Mutating a nanobody against a cytoplasmic protein of Lactobacillus pentosus

How does a binder grip a surface that is partly oily and partly polar? Hydrophobic side chains gain from being buried, but polar groups give up water when covered and need partners in return. That was the problem posed by a helix and its neighbouring strands on our target, a cytoplasmic protein from Lactobacillus pentosus (now Lactiplantibacillus).

The target sequence: MEIVNGFKQQVVRVTGKGDTKQKAFASALSQVQKQVVGNEDAVTLQIQPLKVIPVTLEEEAHKEHFLFIFFPRIRRTYQVTLDIEVSINTIDLTQLTFMTHQTTDLDLSKLDLLKGGK

The starting nanobody: QVQLQESGGGLVQAGGSLRLSCAASGQINNNYLFGWFRQAPGKEREFVALIILIFDFTYYADSVQGRFTISRDNAETTVYLQMNSLKPEDTAVYYCAAARSPEPDDDGEYDYWGQGTQVTVSS

In silico complex, binder last:
């Protein structure tokens, strides 16, 4: 009996934004699975994060004037781009051999009426 | 297919505590994100808390930060929301939701939803 799963490492780049640093990170980290999963030739068993590497960390400050002409306010937005190194445990479906079985849904007692053609 | 079932709601006095549970079943694994949302009568559904299981990363709405704690059961796919120091404005139906890669506070990006559990906080 052979083991059918294997591990590979890859780096995925994710971007997130928010009105707090925590939200920007939550947004970025929530996207990791989309960047890894989506191969019909494999089954993903587990994604294990190894490293979180900041690529860019940006803050934009906006001064608001319209409703606060007497009391200016500063709104801040954050955008982060992260490289996430992951270890991915997968099953490669292209390496598997399936046994083929046929199942008919036809009522076999009625198939005798079709003998001439089939 | 993922099925979610909330429990633990009820009536509590202001300042009290409740613990909500979200039991997940079906084809679920650590590759999902779980969120709690709530909807008060006449209001839009709003984000409460999120856990990203592969990172064990938690994130909270400002209105509940420091009072609510999201956690998971290591042995089962059950997510909890511990709600402390409850206020009347926390009164709502609380929903558990799951997805693989949602924007955290965008309820339109969550694929699976529970039926909801009522939390009522009286003065």
């Amino acid at each position: 009996m052979e083991i059918v799963n294997g591990f590979k490492q890859q780096v995925v780049r994710v971007t997130g934004k928010g009105d707090t640093k925590q939200k920007a990170f939550a947004s970025a980290l929530s996207q990791v699975q989309k960047q890894v999963v989506g191969n019909e030739d494999a089954v993903t068993l587990q994604i294990q994060p190894l490293k979180v590497i900041p690529v860019t960390l940006e803050e934009e400050a906006h001064k608001e004037h319209f409703l606060f002409i007497f009391f200016p306010r500063i709104r801040r937005t954050y955008q982060v781009t992260l490289d996430i190194e992951v270890s991915i445990n997968t099953i490669d479906l292209t390496q598997l051999t399936f046994m083929t079985h046929q199942t008919t849904d036809l009522d076999l007692s009625k198939l005798d009426l079709l003998k001439g053609g089939k | 297919q993922v099925q979610l079932q909330e429990s633990g709601g009820g009536l509590v006095q202001a300042g009290g505590s409740l613990r909500l549970s979200c039991a997940a079943s079906g084809q679920i694994n650590n590759n999902y994100l779980f969120g709690w949302f709530r909807q008060a009568p006449g209001k839009e559904r709003e984000f409460v808390a999120l856990i990203i299981l592969i990172f064990d990363f938690t994130y909270y709405a400002d209105s509940v930060q420091g009072r609510f704690t999201i956690s998971r059961d290591n042995a089962e796919t059950t997510v909890y929301l511990q709600m402390n120091s409850l206020k009347p404005e926390d009164t709502a139906v609380y929903y558990c939701a799951a997805a693989r890669s949602p924007e955290p506070d965008d309820d339109g990006e969550y694929d699976y939803w529970g039926q909801g559990t009522q939390v009522t906080v009286s003065s």

Residues are numbered sequentially along each chain, without an antibody numbering scheme, and all mutations were in the binder. Every structure and binding effect here was computed, and only experiments could confirm them.

1. We began with L50P in CDR2, which came out behind in the prediction. Neither leucine nor proline made steady contact with the target, and the small packing shifts elsewhere offered little explanation. Proline may have strained the backbone supporting the loop. The starting nanobody remained the parent sequence.

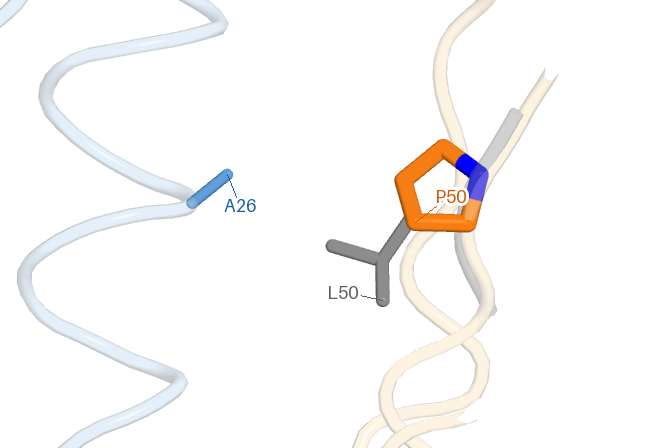
L50P is shown with target Ala26, the old side chain in gray, the new in orange and the target in blue. Throughout, dashed lines are the polar contacts of just the one model drawn; the text counts only contacts that most of the models share.

2. Next came I54Y in CDR2, which was predicted to be harmless but no real help. Isoleucine had rested against target Val32 and Ile47. Tyrosine kept Val32 and exchanged Ile47 for a hydrogen bond to the backbone of target Gln33, apparently an even trade. It was not kept.

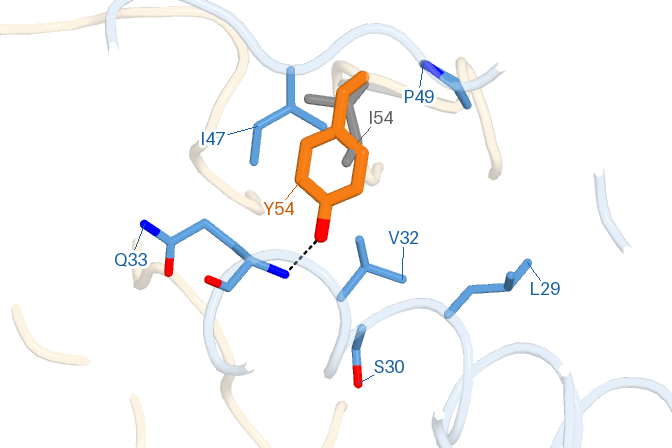
I54Y is shown among target Val32, Gln33, Ile47 and Pro49.

3. P102A and D105E, both in CDR3, together gave a better predicted binder. Alanine preserved the backbone hydrogen bond to target Ser30. Glutamate kept the salt bridge with target Lys23 and, being longer, also lay against it. That may have outweighed a lost bond from binder Ser101 to target Lys34, though neither mutation was tested alone. Both entered the parent sequence.

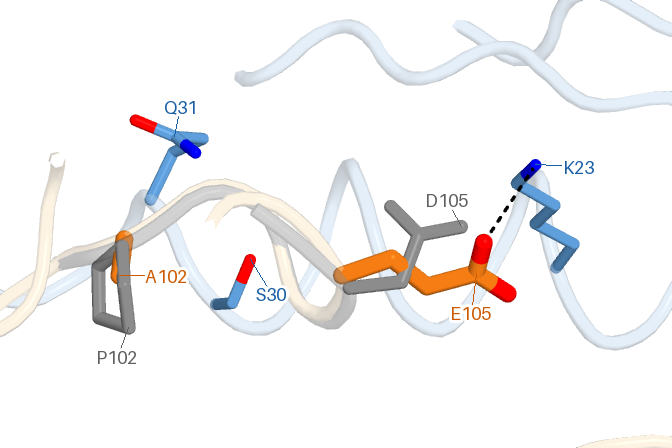
P102A and D105E appear with target Lys23, Ser30 and Gln31.

4. With I52W in CDR2, the modelled interface deteriorated sharply. Isoleucine had sat against Leu29 and Ser30 on the target helix, whereas the mutant could not be placed reliably. The indole was probably too bulky for that space, and Ile52 stayed.

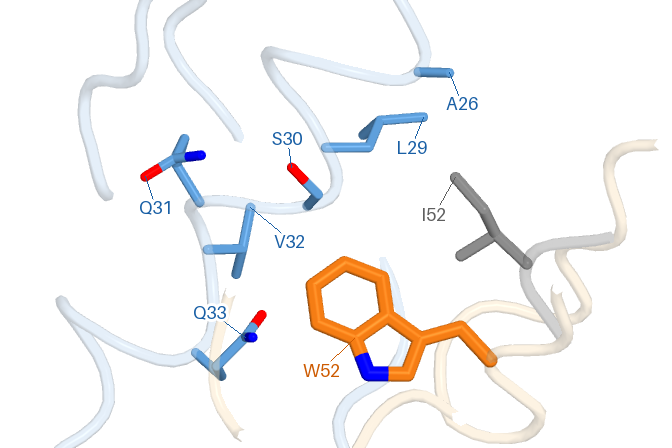
I52W is drawn beside target Ala26, Leu29, Ser30 and Gln33.

5. R100L in CDR3 was predicted to bind more tightly. Arginine had only grazed target Ser30 and Gln33, while leucine settled against target Lys34 and Val37. Valine and the hydrocarbon stem of lysine plausibly offered it a small oily patch. Binder Ser101 also gained bonds to the backbone of target Gln31 and Lys34, and binder Ile54 reached target Pro49. Leu100 was carried forward.

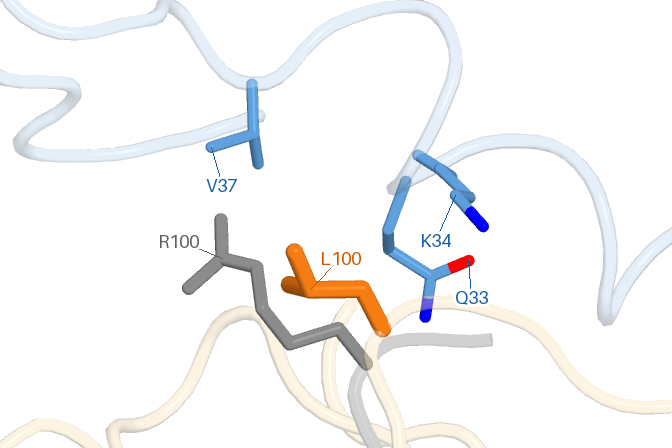
R100L is shown with target Gln33, Lys34 and Val37.

6. This round paired F55S in CDR2 with L100I and came out far behind in the prediction. No dependable binding arrangement emerged. Binder Phe55 had covered target Leu29, Val32, Pro49 and Ile84, a hydrophobic cluster that a small, polar serine could hardly fill. That seemed the likely cause, although L100I may have contributed. Both were discarded.

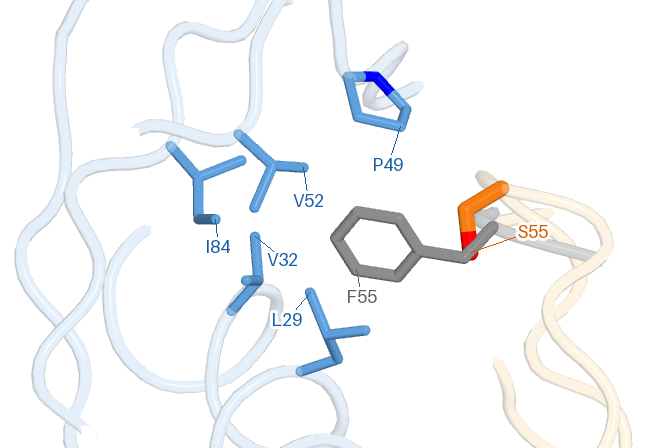
F55S appears among target Leu29, Val32, Pro49, Val52 and Ile84.

7. Y32V in CDR1, combined with S101H in CDR3, made a much poorer predicted binder. Binder position 32 hardly met the target either way. Serine, however, had bonded to the backbone of target Ser30, Gln31 and Lys34, and histidine merely leaned on Lys34. Binder Leu100 lost its packing too, suggesting that the larger ring displaced the loop. The parent sequence stood.

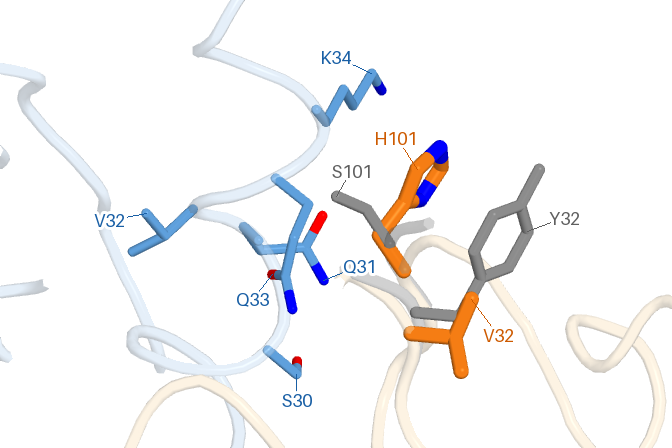
S101H and Y32V are shown with the target stretch from Ser30 to Lys34.

8. The design carrying L100V and E103N was predicted to bind far more weakly. The shorter valine touched target Gln33 and Lys34 but no longer Val37, and asparagine lost the hydrogen bond that glutamate had made to target Ser27. Either loss could have mattered, and neither mutation was kept.

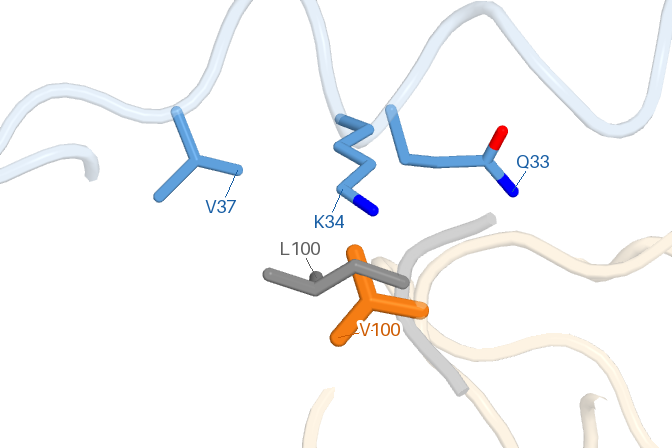
L100V is drawn with target Gln33, Lys34 and Val37.

9. Y32K and L100Y were jointly predicted to be harmful. Lysine, like the tyrosine before it, only brushed target Gln33. The new Tyr100 skimmed the helix without leucine's close fit against target Lys34 and Val37, which may explain the decline. The pair was dropped.

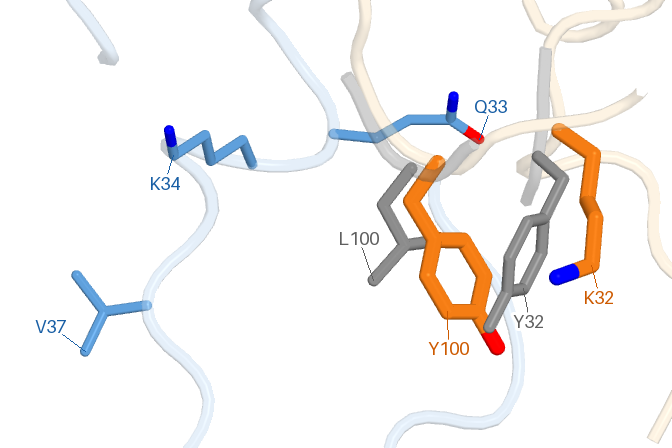
L100Y and Y32K appear beside target Gln33, Lys34 and Val37.

10. Then came L33S in CDR1 with Y59D in CDR2, and the modelled interface improved. Serine traded leucine's contact with target Ser30 for a hydrogen bond to target Gln33. Aspartate stayed against target Gln22 and Ala26 and formed a salt bridge with Lys23, which tyrosine had simply touched. Binder Phe57 and Thr58 also engaged target Gln22. Better pairing of polar groups probably helped, though the credit could not be divided. Both mutations joined the parent sequence.

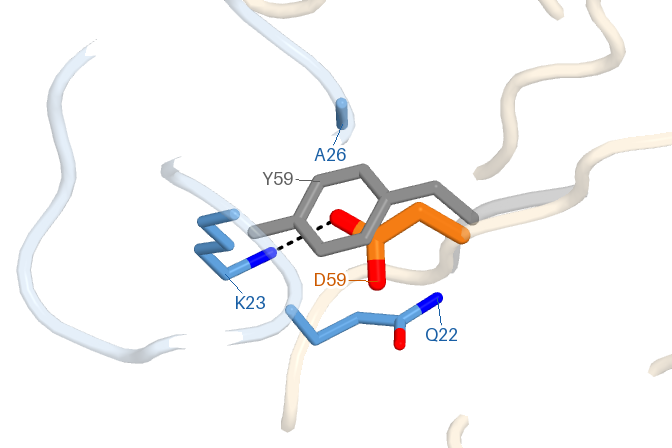
Y59D is shown with target Gln22, Lys23 and Ala26.

11. I54F with L100I came out far behind in the prediction. Phenylalanine kept isoleucine's contacts with target Gln33, Ile47 and Pro49 and added Val32, Gln48 and Val86. But Ile100 lost target Lys34 and Val37, and hydrogen bonds vanished from binder Asn31 to target Ile47 and from binder Ser33 to target Gln33. Wider packing apparently could not repay those losses, so the parent sequence stayed.

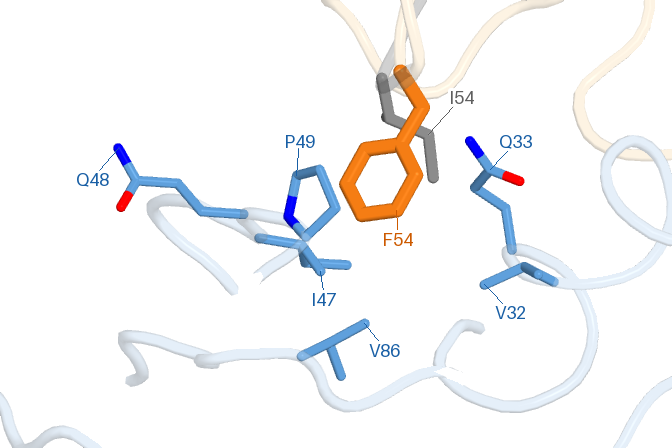
I54F is drawn among target Val32, Gln33, Ile47, Gln48, Pro49 and Val86.

12. I54L and the reversion D59Y produced a much poorer predicted binder. Leucine packed much as isoleucine had, adding target Val32, while tyrosine gave up the salt bridge to target Lys23. Binder Asn31 and Ser33 lost the same bonds as in the previous round. This was consistent with a useful charge at position 59, without isolating it. Neither mutation was retained.

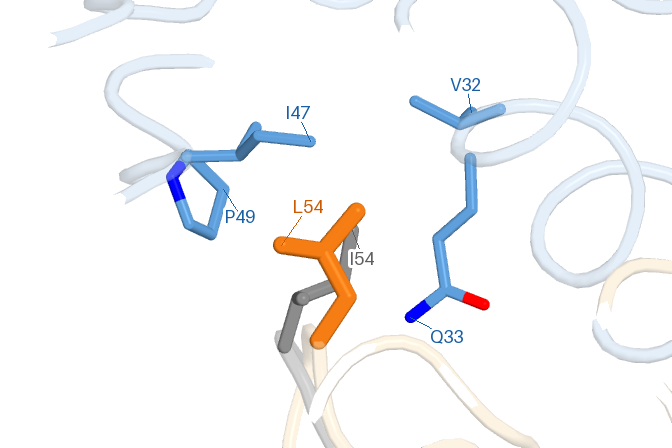
I54L appears with target Val32, Gln33, Ile47 and Pro49.

13. On its own, N31M in CDR1 was predicted to be very harmful. Asparagine had hydrogen-bonded to the backbone of Leu45 and Ile47 in a target strand, and through its own backbone to target Gln33. Methionine offered only packing, against target Val37, Thr44 and Ile47. The strand's backbone seemed to need a polar partner, and Asn31 stayed.

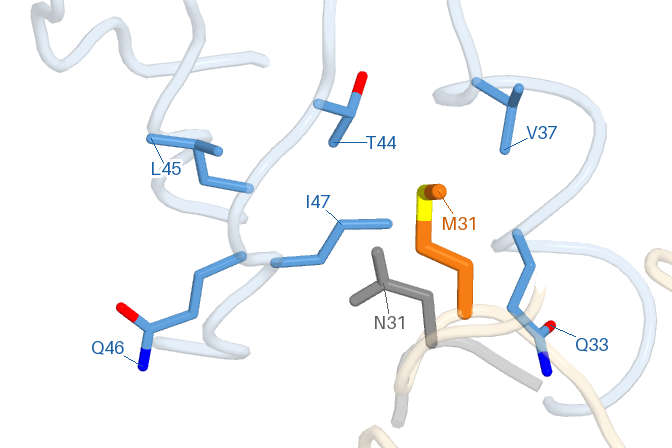
N31M is shown near target Gln33, Val37, Thr44, Leu45 and Ile47.

14. L100Y returned alongside E105V, and the design was predicted to bind more weakly. Tyrosine held on to target Gln33 and Val37 but lost Lys34. Valine made no lasting contact, so one salt bridge to target Lys23 disappeared. Both changes could have cost something, and both were set aside.

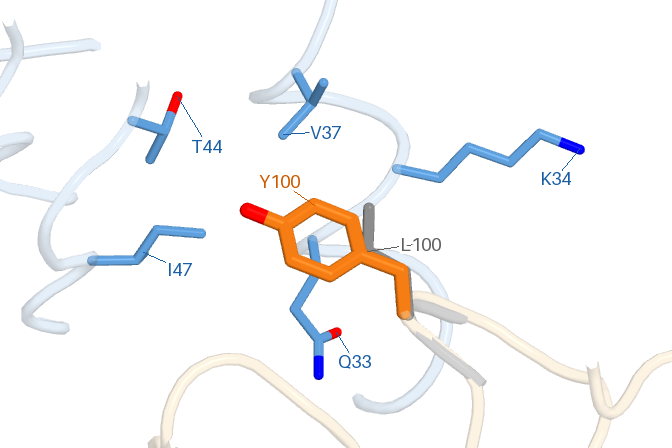
L100Y is drawn with target Gln33, Lys34, Val37, Thr44 and Ile47.

15. With N31F, the modelled interface deteriorated. Like methionine, phenylalanine lay against target Val37, Thr44 and Ile47 and made none of asparagine's hydrogen bonds. The penalty was milder than methionine's, for reasons the contacts did not reveal. The parent sequence was unchanged.

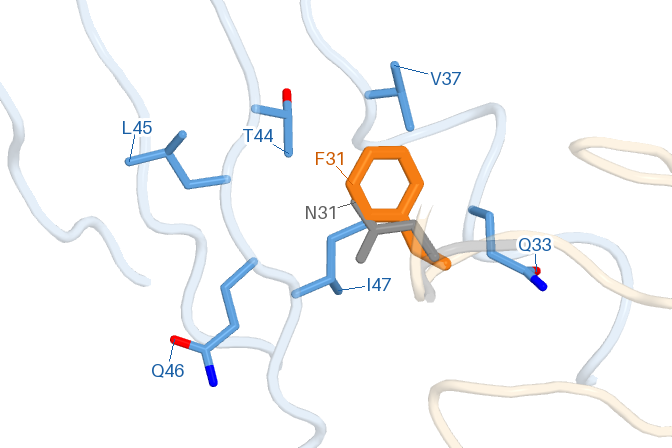
N31F appears near target Gln33, Val37, Thr44, Leu45 and Ile47.

16. N31S plus D59E was predicted to bind much more weakly. Serine, though polar, scarcely reached the target and was probably too short to bond to the strand. Glutamate kept the negative charge and touched target Lys23 and Ala26, yet formed no salt bridge. Geometry seemed to count as well as chemical class, and the pair was rejected.

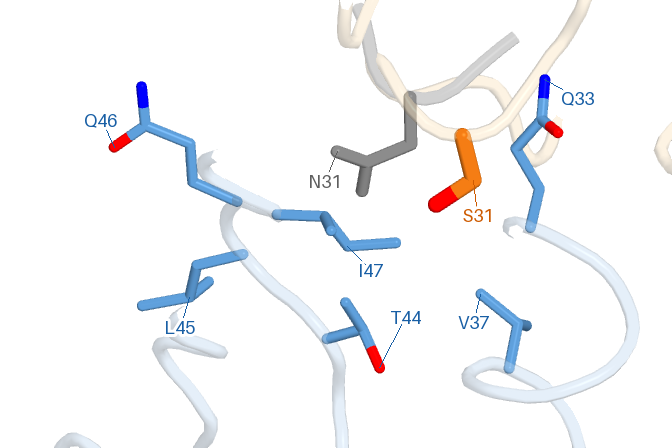
N31S is shown with target Gln33, Val37, Thr44, Leu45 and Ile47.

17. S101W and A102S in CDR3 came out far behind in the prediction. Binder Ser101 and Ala102 had been hydrogen-bonded to the target helix, but the mutant gave no trustworthy complex to compare. Tryptophan probably could not fit where serine had, although A102S was not tested separately. Neither was carried forward.

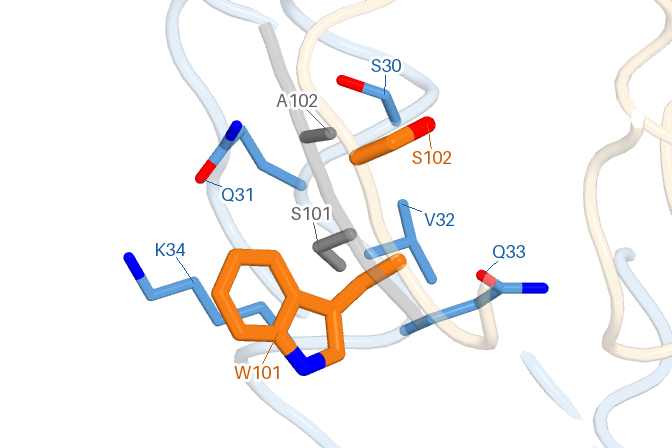
S101W and A102S are drawn with the target stretch from Ser30 to Lys34.

The best design was therefore the parent sequence from round 10, carrying L33S, Y59D, R100L, P102A and D105E. It was a far better predicted binder than the starting nanobody, and its interface was modelled with confidence.

Its sequence: QVQLQESGGGLVQAGGSLRLSCAASGQINNNYSFGWFRQAPGKEREFVALIILIFDFTDYADSVQGRFTISRDNAETTVYLQMNSLKPEDTAVYYCAAALSAEPEDDGEYDYWGQGTQVTVSS

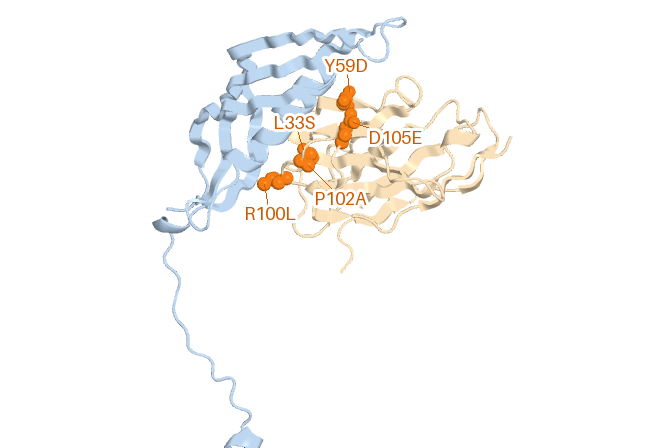
The whole final complex is shown with the target in pale blue, the binder in pale orange and the side chains that differ from the start as orange spheres.

So what did this target want from a binder? The predictions favored a hydrophobic core in CDR2, with binder Ile52, Ile54, Phe55 and Phe57 covering target Phe25, Leu29, Val32, Ile47, Pro49 and Ile84. Position 54 tolerated tyrosine in the starting design. They also favored leucine at binder position 100, against target Lys34 and Val37, the only gain traced to a single mutation. Designs with isoleucine, valine or tyrosine there fell behind, though each carried a second mutation.

Around that core, the predictions favored polar side chains of suitable length. Binder Asn31 bonded to the target strand's backbone and the small Ser101 to the helix backbone, while binder Ser33 and Glu103 paired with target Gln33 and Ser27, respectively. Two binder acids, Asp59 and Glu105, met target Lys23. Apart from Asn31, the evidence for these came from paired mutations.

The predictions argued against proline at binder position 50, tryptophan at 52 and hydrophobic replacements at 31. Less directly, they argued against bulky rings at 101, a small polar residue at 55 and losing either salt bridge. Above all, they favored added packing where the surrounding polar contacts survived it.